Researcher: The target is a PAS domain-containing protein from Caulobacteraceae.

Target sequence: MLDYLARQYADSDTAVVITDVDFSATGPKILFSNAAAERMTGYAPSEMIGRTPRMLQGAGTTLAARKALARAIRRDDRSTVVIRNYRKNGEPYDCAISVQILRDAAGAPTLALAFEQERPIRAGRRRTFGD

Starting binder: MITFKELLKLLEENQKDFKEFLEKGDREAVLKAVKEVFDRNPDIDPEDPVEMKLFLPVLSGQAMLIAEETA

In silico complex, binder last:
Amino acid sequence: MLDYLARQYADSDTAVVITDVDFSATGPKILFSNAAAERMTGYAPSEMIGRTPRMLQGAGTTLAARKALARAIRRDDRSTVVIRNYRKNGEPYDCAISVQILRDAAGAPTLALAFEQERPIRAGRRRTFGD
Amino acid sequence: MITFKELLKLLEENQKDFKEFLEKGDREAVLKAVKEVFDRNPDIDPEDPVEMKLFLPVLSGQAMLIAEETA
């Protein structure tokens, strides 16, 4: 499954991150990230694999956004959550994340697949161009 | 709206590994698994080509896994 999905998403324009389903305090662990995720985050796959997606969070990441993401994952409802992340160089960006839980034939979780898209940063200012 | 036949055509055209698996495996088990996985994801918009492109590998991969485990 992981090798198949890695091949399918390797060159996708959408940033993809795949983790295990160990949602304990030490997990989940990143198993795969694609080229689009590297362009977005500034981290190579070798820098992300074995770490948790929390590595992308920082001081501007709100508790409410973290709780909303955890709730979306627990409910397995594919709802999109916007969370403030930080690139390797420290630059903040808003990331729209949707999580698909992959399951075996018995319905047990096996992998978590995150689709991620960068959003324009909205620092409370009004949109002024084309809106 | 997408029919089941249209969904299968998309999978065969866009997922070479799925097409080969369907040809070599238990066709009925695979088709049953595809329907089951698709029905579990009612929020997927089959008329959205970007969303479908992202979903097709999930659909095919899960269906193949289920078909192997239940064969």
């Amino acid at each position: 499954m992981l090798d198949y999905l890695a091949r399918q998403y390797a060159d996708s324009d959408t940033a993809v991150v795949i983790t295990d389903v160990d949602f304990s305090a030490t997990g989940p662990k990143i198993l795969f990230s694609n080229a689009a995720a590297e362009r977005m985050t500034g981290y190579a796959p070798s820098e992300m694999i074995g770490r948790t997606p929390r590595m992308l969070q920082g001081a501007g990441t709100t508790l409410a956004a973290r709780k909303a993401l955890a709730r979306a994952i627990r409910r397995d409802d594919r709802s999109t959550v916007v969370i403030r992340n930080y690139r390797k160089n420290g630059e903040p960006y808003d990331c729209a994340i949707s999580v698909q839980i992959l399951r075996d034939a018995a319905g047990a979780p096996t992998l978590a697949l995150a689709f991620e898209q960068e959003r324009p940063i909205r620092a409370g200012r009004r949109r002024t161009f084309g809106d | 709206m997408i029919t089941f036949k249209e969904l299968l055509k998309l999978l065969e055209e866009n997922q070479k590994d799925f097409k080969e698996f369907l040809e070599k495996g238990d066709r009925e088990a695979v088709l049953k698994a595809v329907k089951e996985v698709f029905d579990r994801n009612p929020d997927i918009d089959p008329e959205d080509p970007v969303e479908m492109k992202l979903f097709l590998p999930v659909l095919s991969g899960q269906a193949m896994l289920i078909a192997e485990e239940t064969a």

All structures and outcomes discussed here are computed rather than measured.

How does the binder fare with D43S+L54A+L65V?

Modeller: It ranks worse than the start, which remains the baseline. Ser43 loses the aspartate's salt bridge to target Arg78. Ala54 keeps its backbone hydrogen bond to target Tyr9 but no longer reaches target Thr14, and Val65 lets go of target Asp104. Any of these shortenings could be responsible.

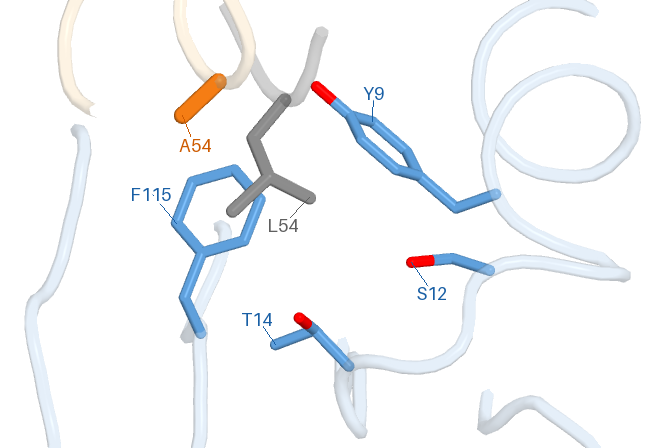
L54A beside target Tyr9, Thr14 and Phe115, with the old side chain gray, the new orange and the target blue. In every panel, a dashed line is a polar contact in that particular model; the text counts only contacts that most of the models share.

Researcher: What about S60H+M64V?

Modeller: Predicted affinity is lower. His60 keeps serine's hydrogen bond to target Tyr4 and adds packing, but Val64 loses methionine's contact with that tyrosine. Binder Asp17 also disengages from target Tyr4 and Arg7, although binder Arg40 gains a salt bridge to target Asp76.

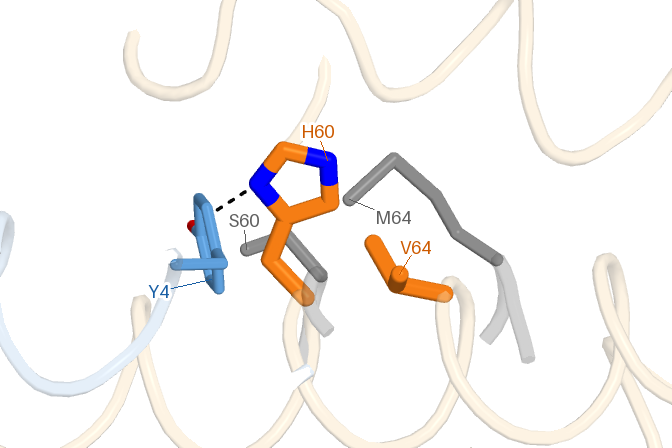
S60H+M64V with target Tyr4.

Researcher: And M64K+I66P?

Modeller: This mutant ranks far worse. Met64 and Ile66 normally rest against target Tyr4 and Ala105 respectively, whereas the mutant cannot be placed reliably. Proline may disrupt the binder's fourth helix, which supplies most of the interface, but the lysine could also contribute.

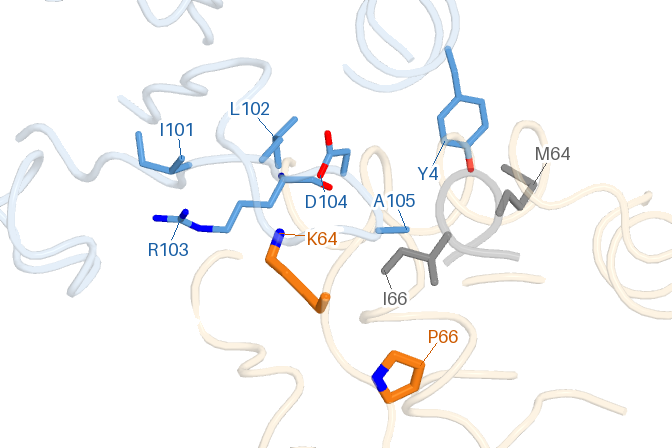
M64K+I66P laid onto the baseline pose, near target Tyr4 and Ala105.

Researcher: What does P57Q+Q62I do?

Modeller: Predicted binding is greatly reduced. In the baseline, Pro57 sits against target Gln8 and Tyr9, while Gln62 touches target Leu102 and hydrogen-bonds to the backbone of target Arg103. An isoleucine side chain cannot make that bond, though the mutant's placement is too uncertain to show what breaks.

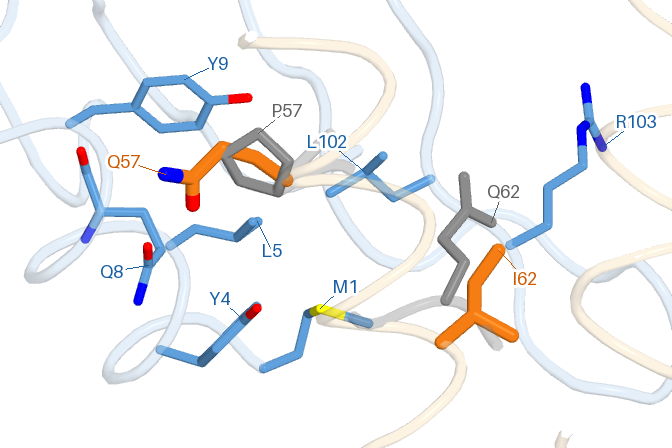
P57Q+Q62I laid onto the baseline pose, near target Gln8, Tyr9, Leu102 and Arg103.

Researcher: How about V58A+T70E?

Modeller: It ranks worse. Val58 lies against target Gln100 and Leu102, whereas Thr70 only grazes target Ala105. Alanine might leave a gap, but there is no dependable model of the complex to confirm it.

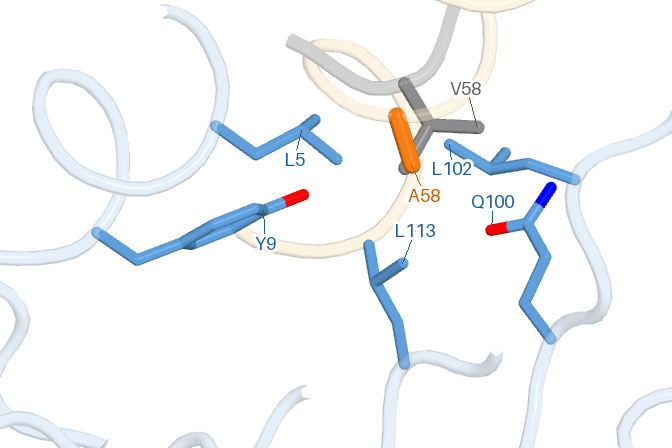
V58A near target Gln100, Leu102 and Leu113.

Researcher: What happens with D43E+E69D?

Modeller: Predicted binding is reduced. Glu43 loses the salt bridge to target Arg78, as does binder Glu51, and Asp69 loses the hydrogen bond to the backbone of target Ala105. Both substitutions preserve charge, suggesting that side-chain length matters at one or both sites.

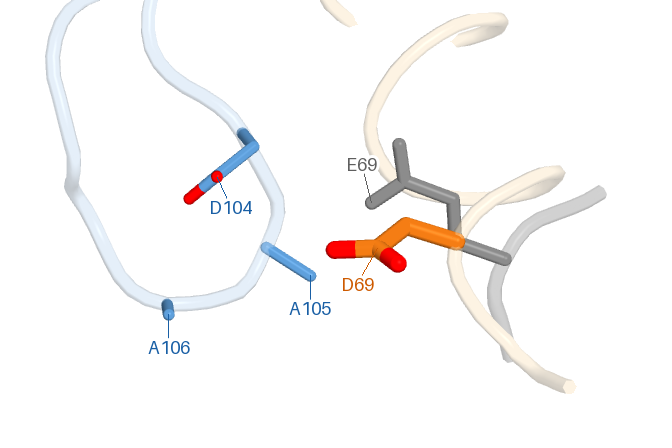
E69D beside target Asp104 and Ala105.

Researcher: And G61S+M64A?

Modeller: The mutant has lower predicted affinity. Ser61 presses against target Tyr4, which glycine only brushes, while Ala64 gives up methionine's packing on the same residue. Their effects cannot be separated here.

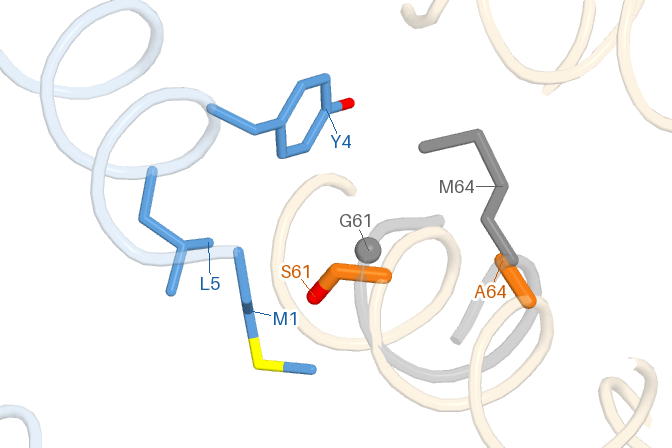
G61S+M64A near target Met1, Tyr4 and Leu5.

Researcher: How does D17E+L54K+M64R compare?

Modeller: It ranks far worse. No trustworthy arrangement emerges to compare with Asp17's salt bridge to target Arg7, Leu54's packing on target Thr14 and Phe115, or Met64's on target Tyr4. Placing positive charges at those two packing sites is plausibly costly.

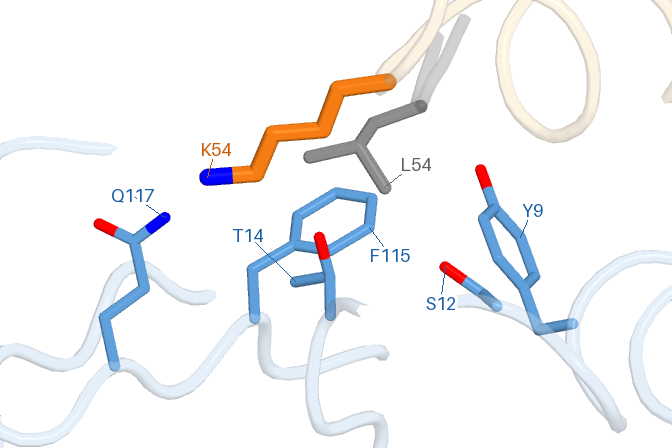
L54K near target Tyr9, Thr14 and Phe115.

Researcher: What about V58K+G61R?

Modeller: Predicted affinity is much lower. Val58 contacts target Gln100 and Leu102, and Gly61 lies close to target Met1 and Tyr4. Long, charged side chains probably fit poorly on this largely nonpolar surface, though the new contacts cannot be read with confidence.

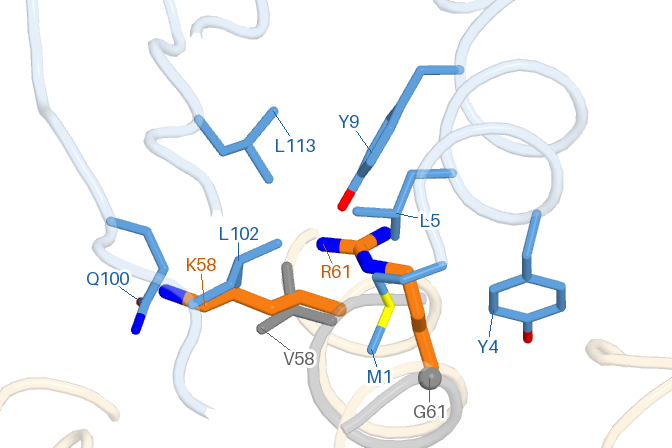
V58K+G61R laid onto the baseline pose, near target Met1, Tyr4, Gln100 and Leu102.

Researcher: And Q15E+S60V?

Modeller: Predicted affinity is much higher, and this mutant becomes the baseline. Both positions give up hydrogen bonds to target Tyr4: Glu15, in a loop, now only skims it, while Val60 packs against it. A nonpolar neighbor may suit that aromatic ring, but neither substitution is tested alone. Binder Arg40 engages target Asp76 and binder Asp17 releases target Tyr4 and Arg7. Those shifts also occur with S60H+M64V, so they alone do not explain the gain.

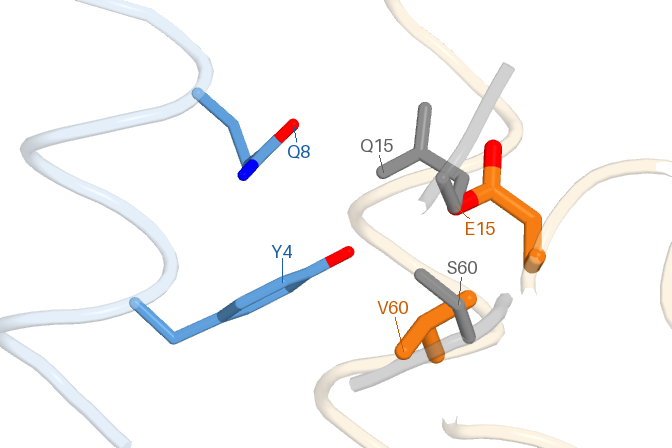
Q15E+S60V beside target Tyr4 and Gln8.

Researcher: What does N14E+V37Q+M64A do?

Modeller: Predicted binding is improved, and all three substitutions carry forward. Gln37, in the third helix, hydrogen-bonds to target Gln100, which valine hardly reaches. Ala64 keeps contact with target Met1 but loses target Tyr4, and position 14 makes no lasting contact either way. Binder Glu68 now engages target Met1, and binder Asp17 returns to target Tyr4. M64A also appears in a mutant that ranks worse, so its own value is unclear.

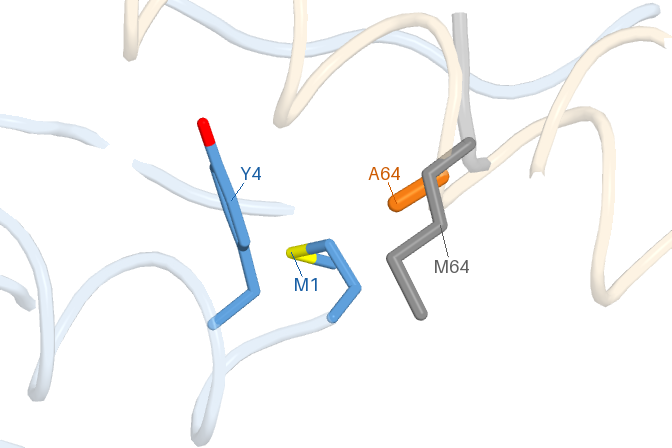
M64A beside target Met1 and Tyr4.

Researcher: How about R40K+E68K?

Modeller: That ranks far worse. Arg40 forms a salt bridge with target Asp76, and Glu68 hydrogen-bonds to the backbone of target Met1, but neither lysine holds a contact. Positive charge alone seems insufficient at 40, although the charge reversal at 68 could account for the drop. Binder Val60 also comes off target Tyr4.

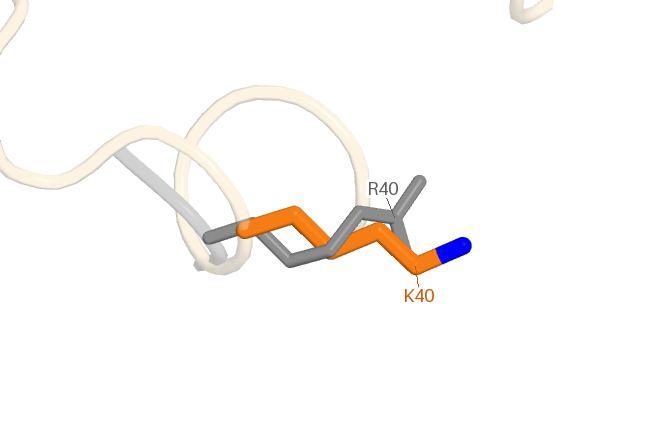
R40K with the old binder laid onto the new pose and no target residue close enough to draw.

Researcher: What happens with L7M+D17E?

Modeller: It ranks better and becomes the baseline. Glu17, in the second helix, keeps the packing on target Tyr4 and restores a salt bridge to target Arg7, perhaps through its longer reach. Binder Glu15 gains a hydrogen bond to target Tyr4. Binder position 7 has no persistent contact before or after, though an indirect contribution is possible.

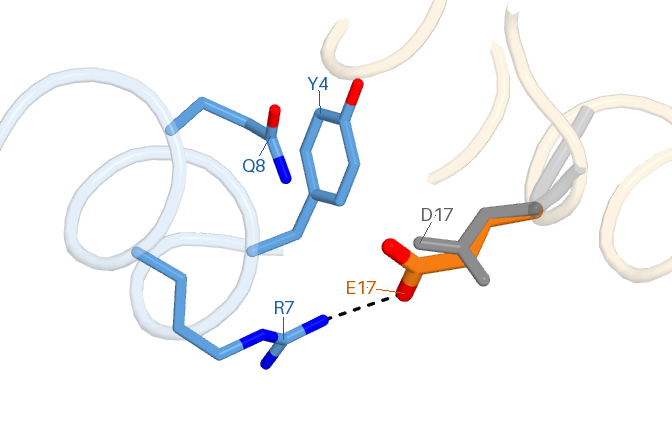
D17E beside target Tyr4, Arg7 and Gln8.

Researcher: And E17D+G61L?

Modeller: Predicted binding is sharply reduced. Asp17 loses the salt bridge to target Arg7. Leu61 packs against target Met1, Tyr4, Leu5 and Leu102, all only lightly touched by glycine, yet binder Glu15 and Gln37 lose their hydrogen bonds to the target. The added bulk may wedge the partners out of alignment.

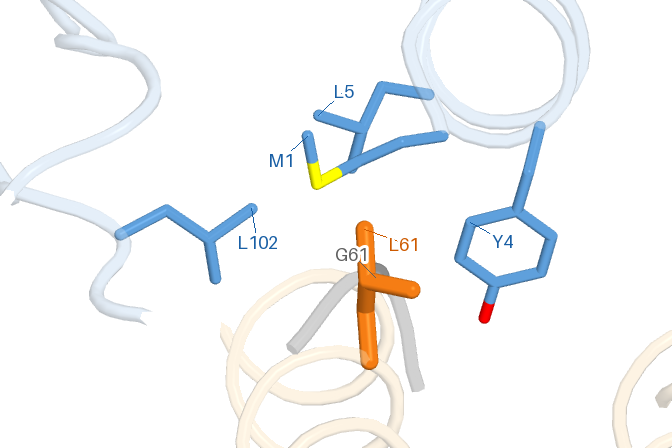
G61L among target Met1, Tyr4, Leu5 and Leu102.

Researcher: How does E51D+A64V fare?

Modeller: Its predicted affinity is far lower. Asp51 loses only a glancing contact with target Arg78, and Val64 touches target Met1 as alanine does, so the local contacts explain little. Farther away, binder Glu17 stops packing on target Tyr4 and binder Gln37 loses its bond to target Gln100.

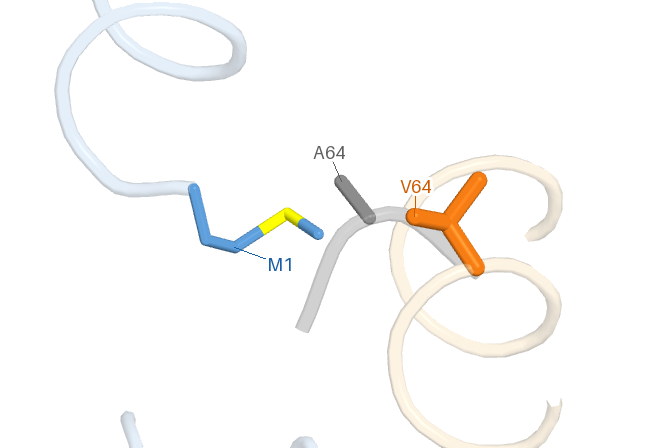
A64V beside target Met1.

Researcher: What about F21V+I66W?

Modeller: The mutant ranks much worse. Trp66 retains isoleucine's packing on target Asp104 and Ala105 and adds a hydrogen bond to the backbone of target Arg103, but binder Glu68 releases target Met1. Neither residue at 21 steadily contacts the target, so any cost there may come through the binder's own fold.

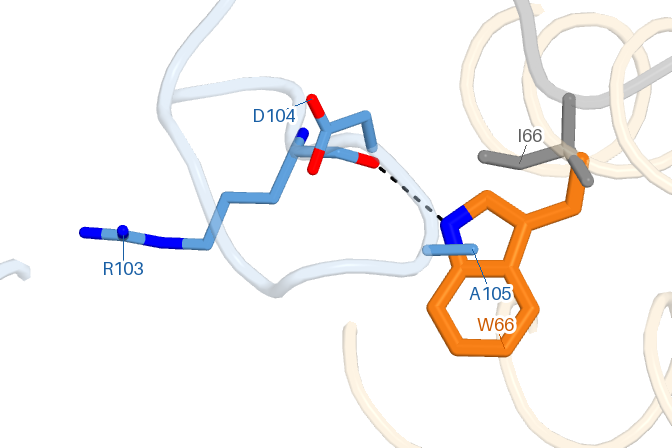
I66W beside target Arg103, Asp104 and Ala105.

Researcher: And P57I+E69R?

Modeller: Predicted binding is reduced. Ile57 stays on target Gln8 and Tyr9 but loses proline's contact with target Tyr4. Arg69 trades a hydrogen bond and packing with target Ala105 for a salt bridge to target Asp104. That new charge pair apparently does not offset the losses, which include binder Asn41's bond to target Gln100.

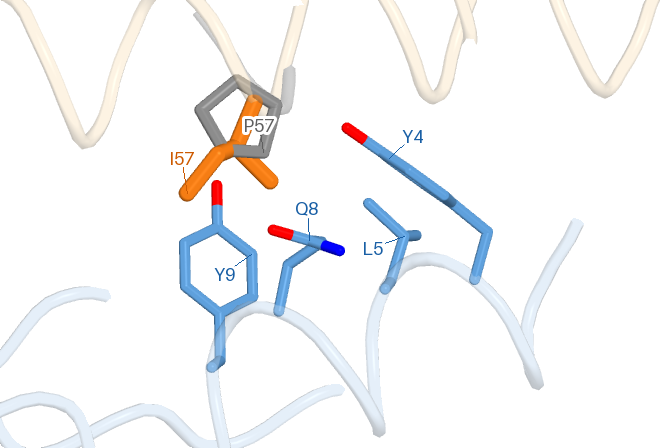
P57I near target Tyr4, Gln8 and Tyr9.

Researcher: What does P57K+I66D+E69F do?

Modeller: Predicted affinity is much lower. The binder sits differently: Lys57 leaves the target helix to pair with target Asp13, Asp66 loses target Asp104 and Ala105, and Phe69 moves from target Ala105 to target Met1 and Tyr4. The rearrangement obscures each substitution's effect.

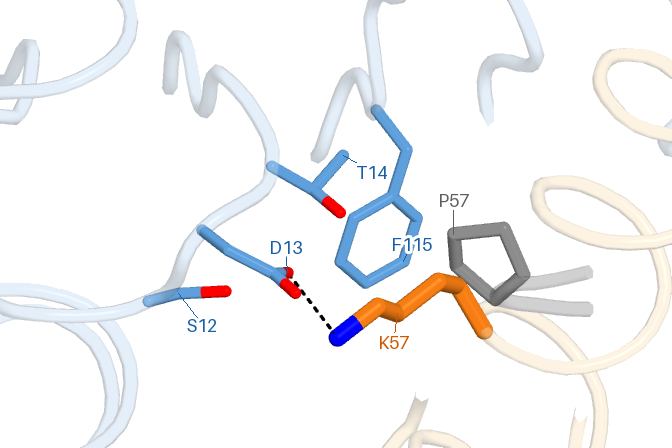
P57K with the old binder laid onto the new pose, near target Asp13, Thr14 and Phe115.

Researcher: Which design ranks best overall?

Modeller: The one carrying L7M+N14E+Q15E+D17E+V37Q+S60V+M64A. It ranks far better than the start, and its interface is predicted with confidence.

Final binder: MITFKEMLKLLEEEEKEFKEFLEKGDREAVLKAVKEQFDRNPDIDPEDPVEMKLFLPVLVGQAALIAEETA

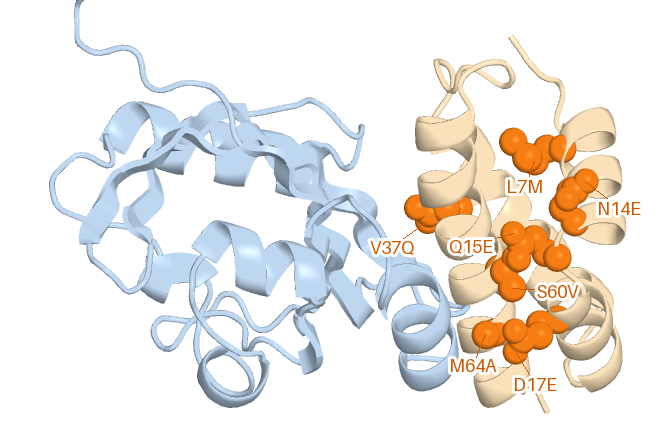
The final complex, with the target pale blue, the binder pale orange and side chains that differ from the start as orange spheres.

Researcher: What does this target want from a binder?

Modeller: The predictions favor a largely nonpolar face on the binder's fourth helix, though every mutant combines substitutions, so individual preferences are inferences. Leu54 and Val58 cover target Phe115, Pro57 and Val60 meet target Tyr4, Ala64 and Leu65 touch target Met1, and Ile66 rests on target Asp104 and Ala105. Glycine at 61 appears to allow a close fit.

Around that face, they favor polar side chains with suitable reach. Binder Glu17 and Arg40 pair with target Arg7 and Asp76 respectively. Binder Glu15 hydrogen-bonds to target Tyr4, and binder Gln37 and Asn41 to target Gln100. Binder Gln62, Glu68 and Glu69 bond to the target backbone at Arg103, Met1 and Ala105.

They disfavor mutants with charges at binder positions 54, 57, 58, 64 or 66, anything larger than glycine at 61, proline at 66, or reversed charges at 68 or 69. An added contact often comes with lower predicted affinity when established ones are lost elsewhere.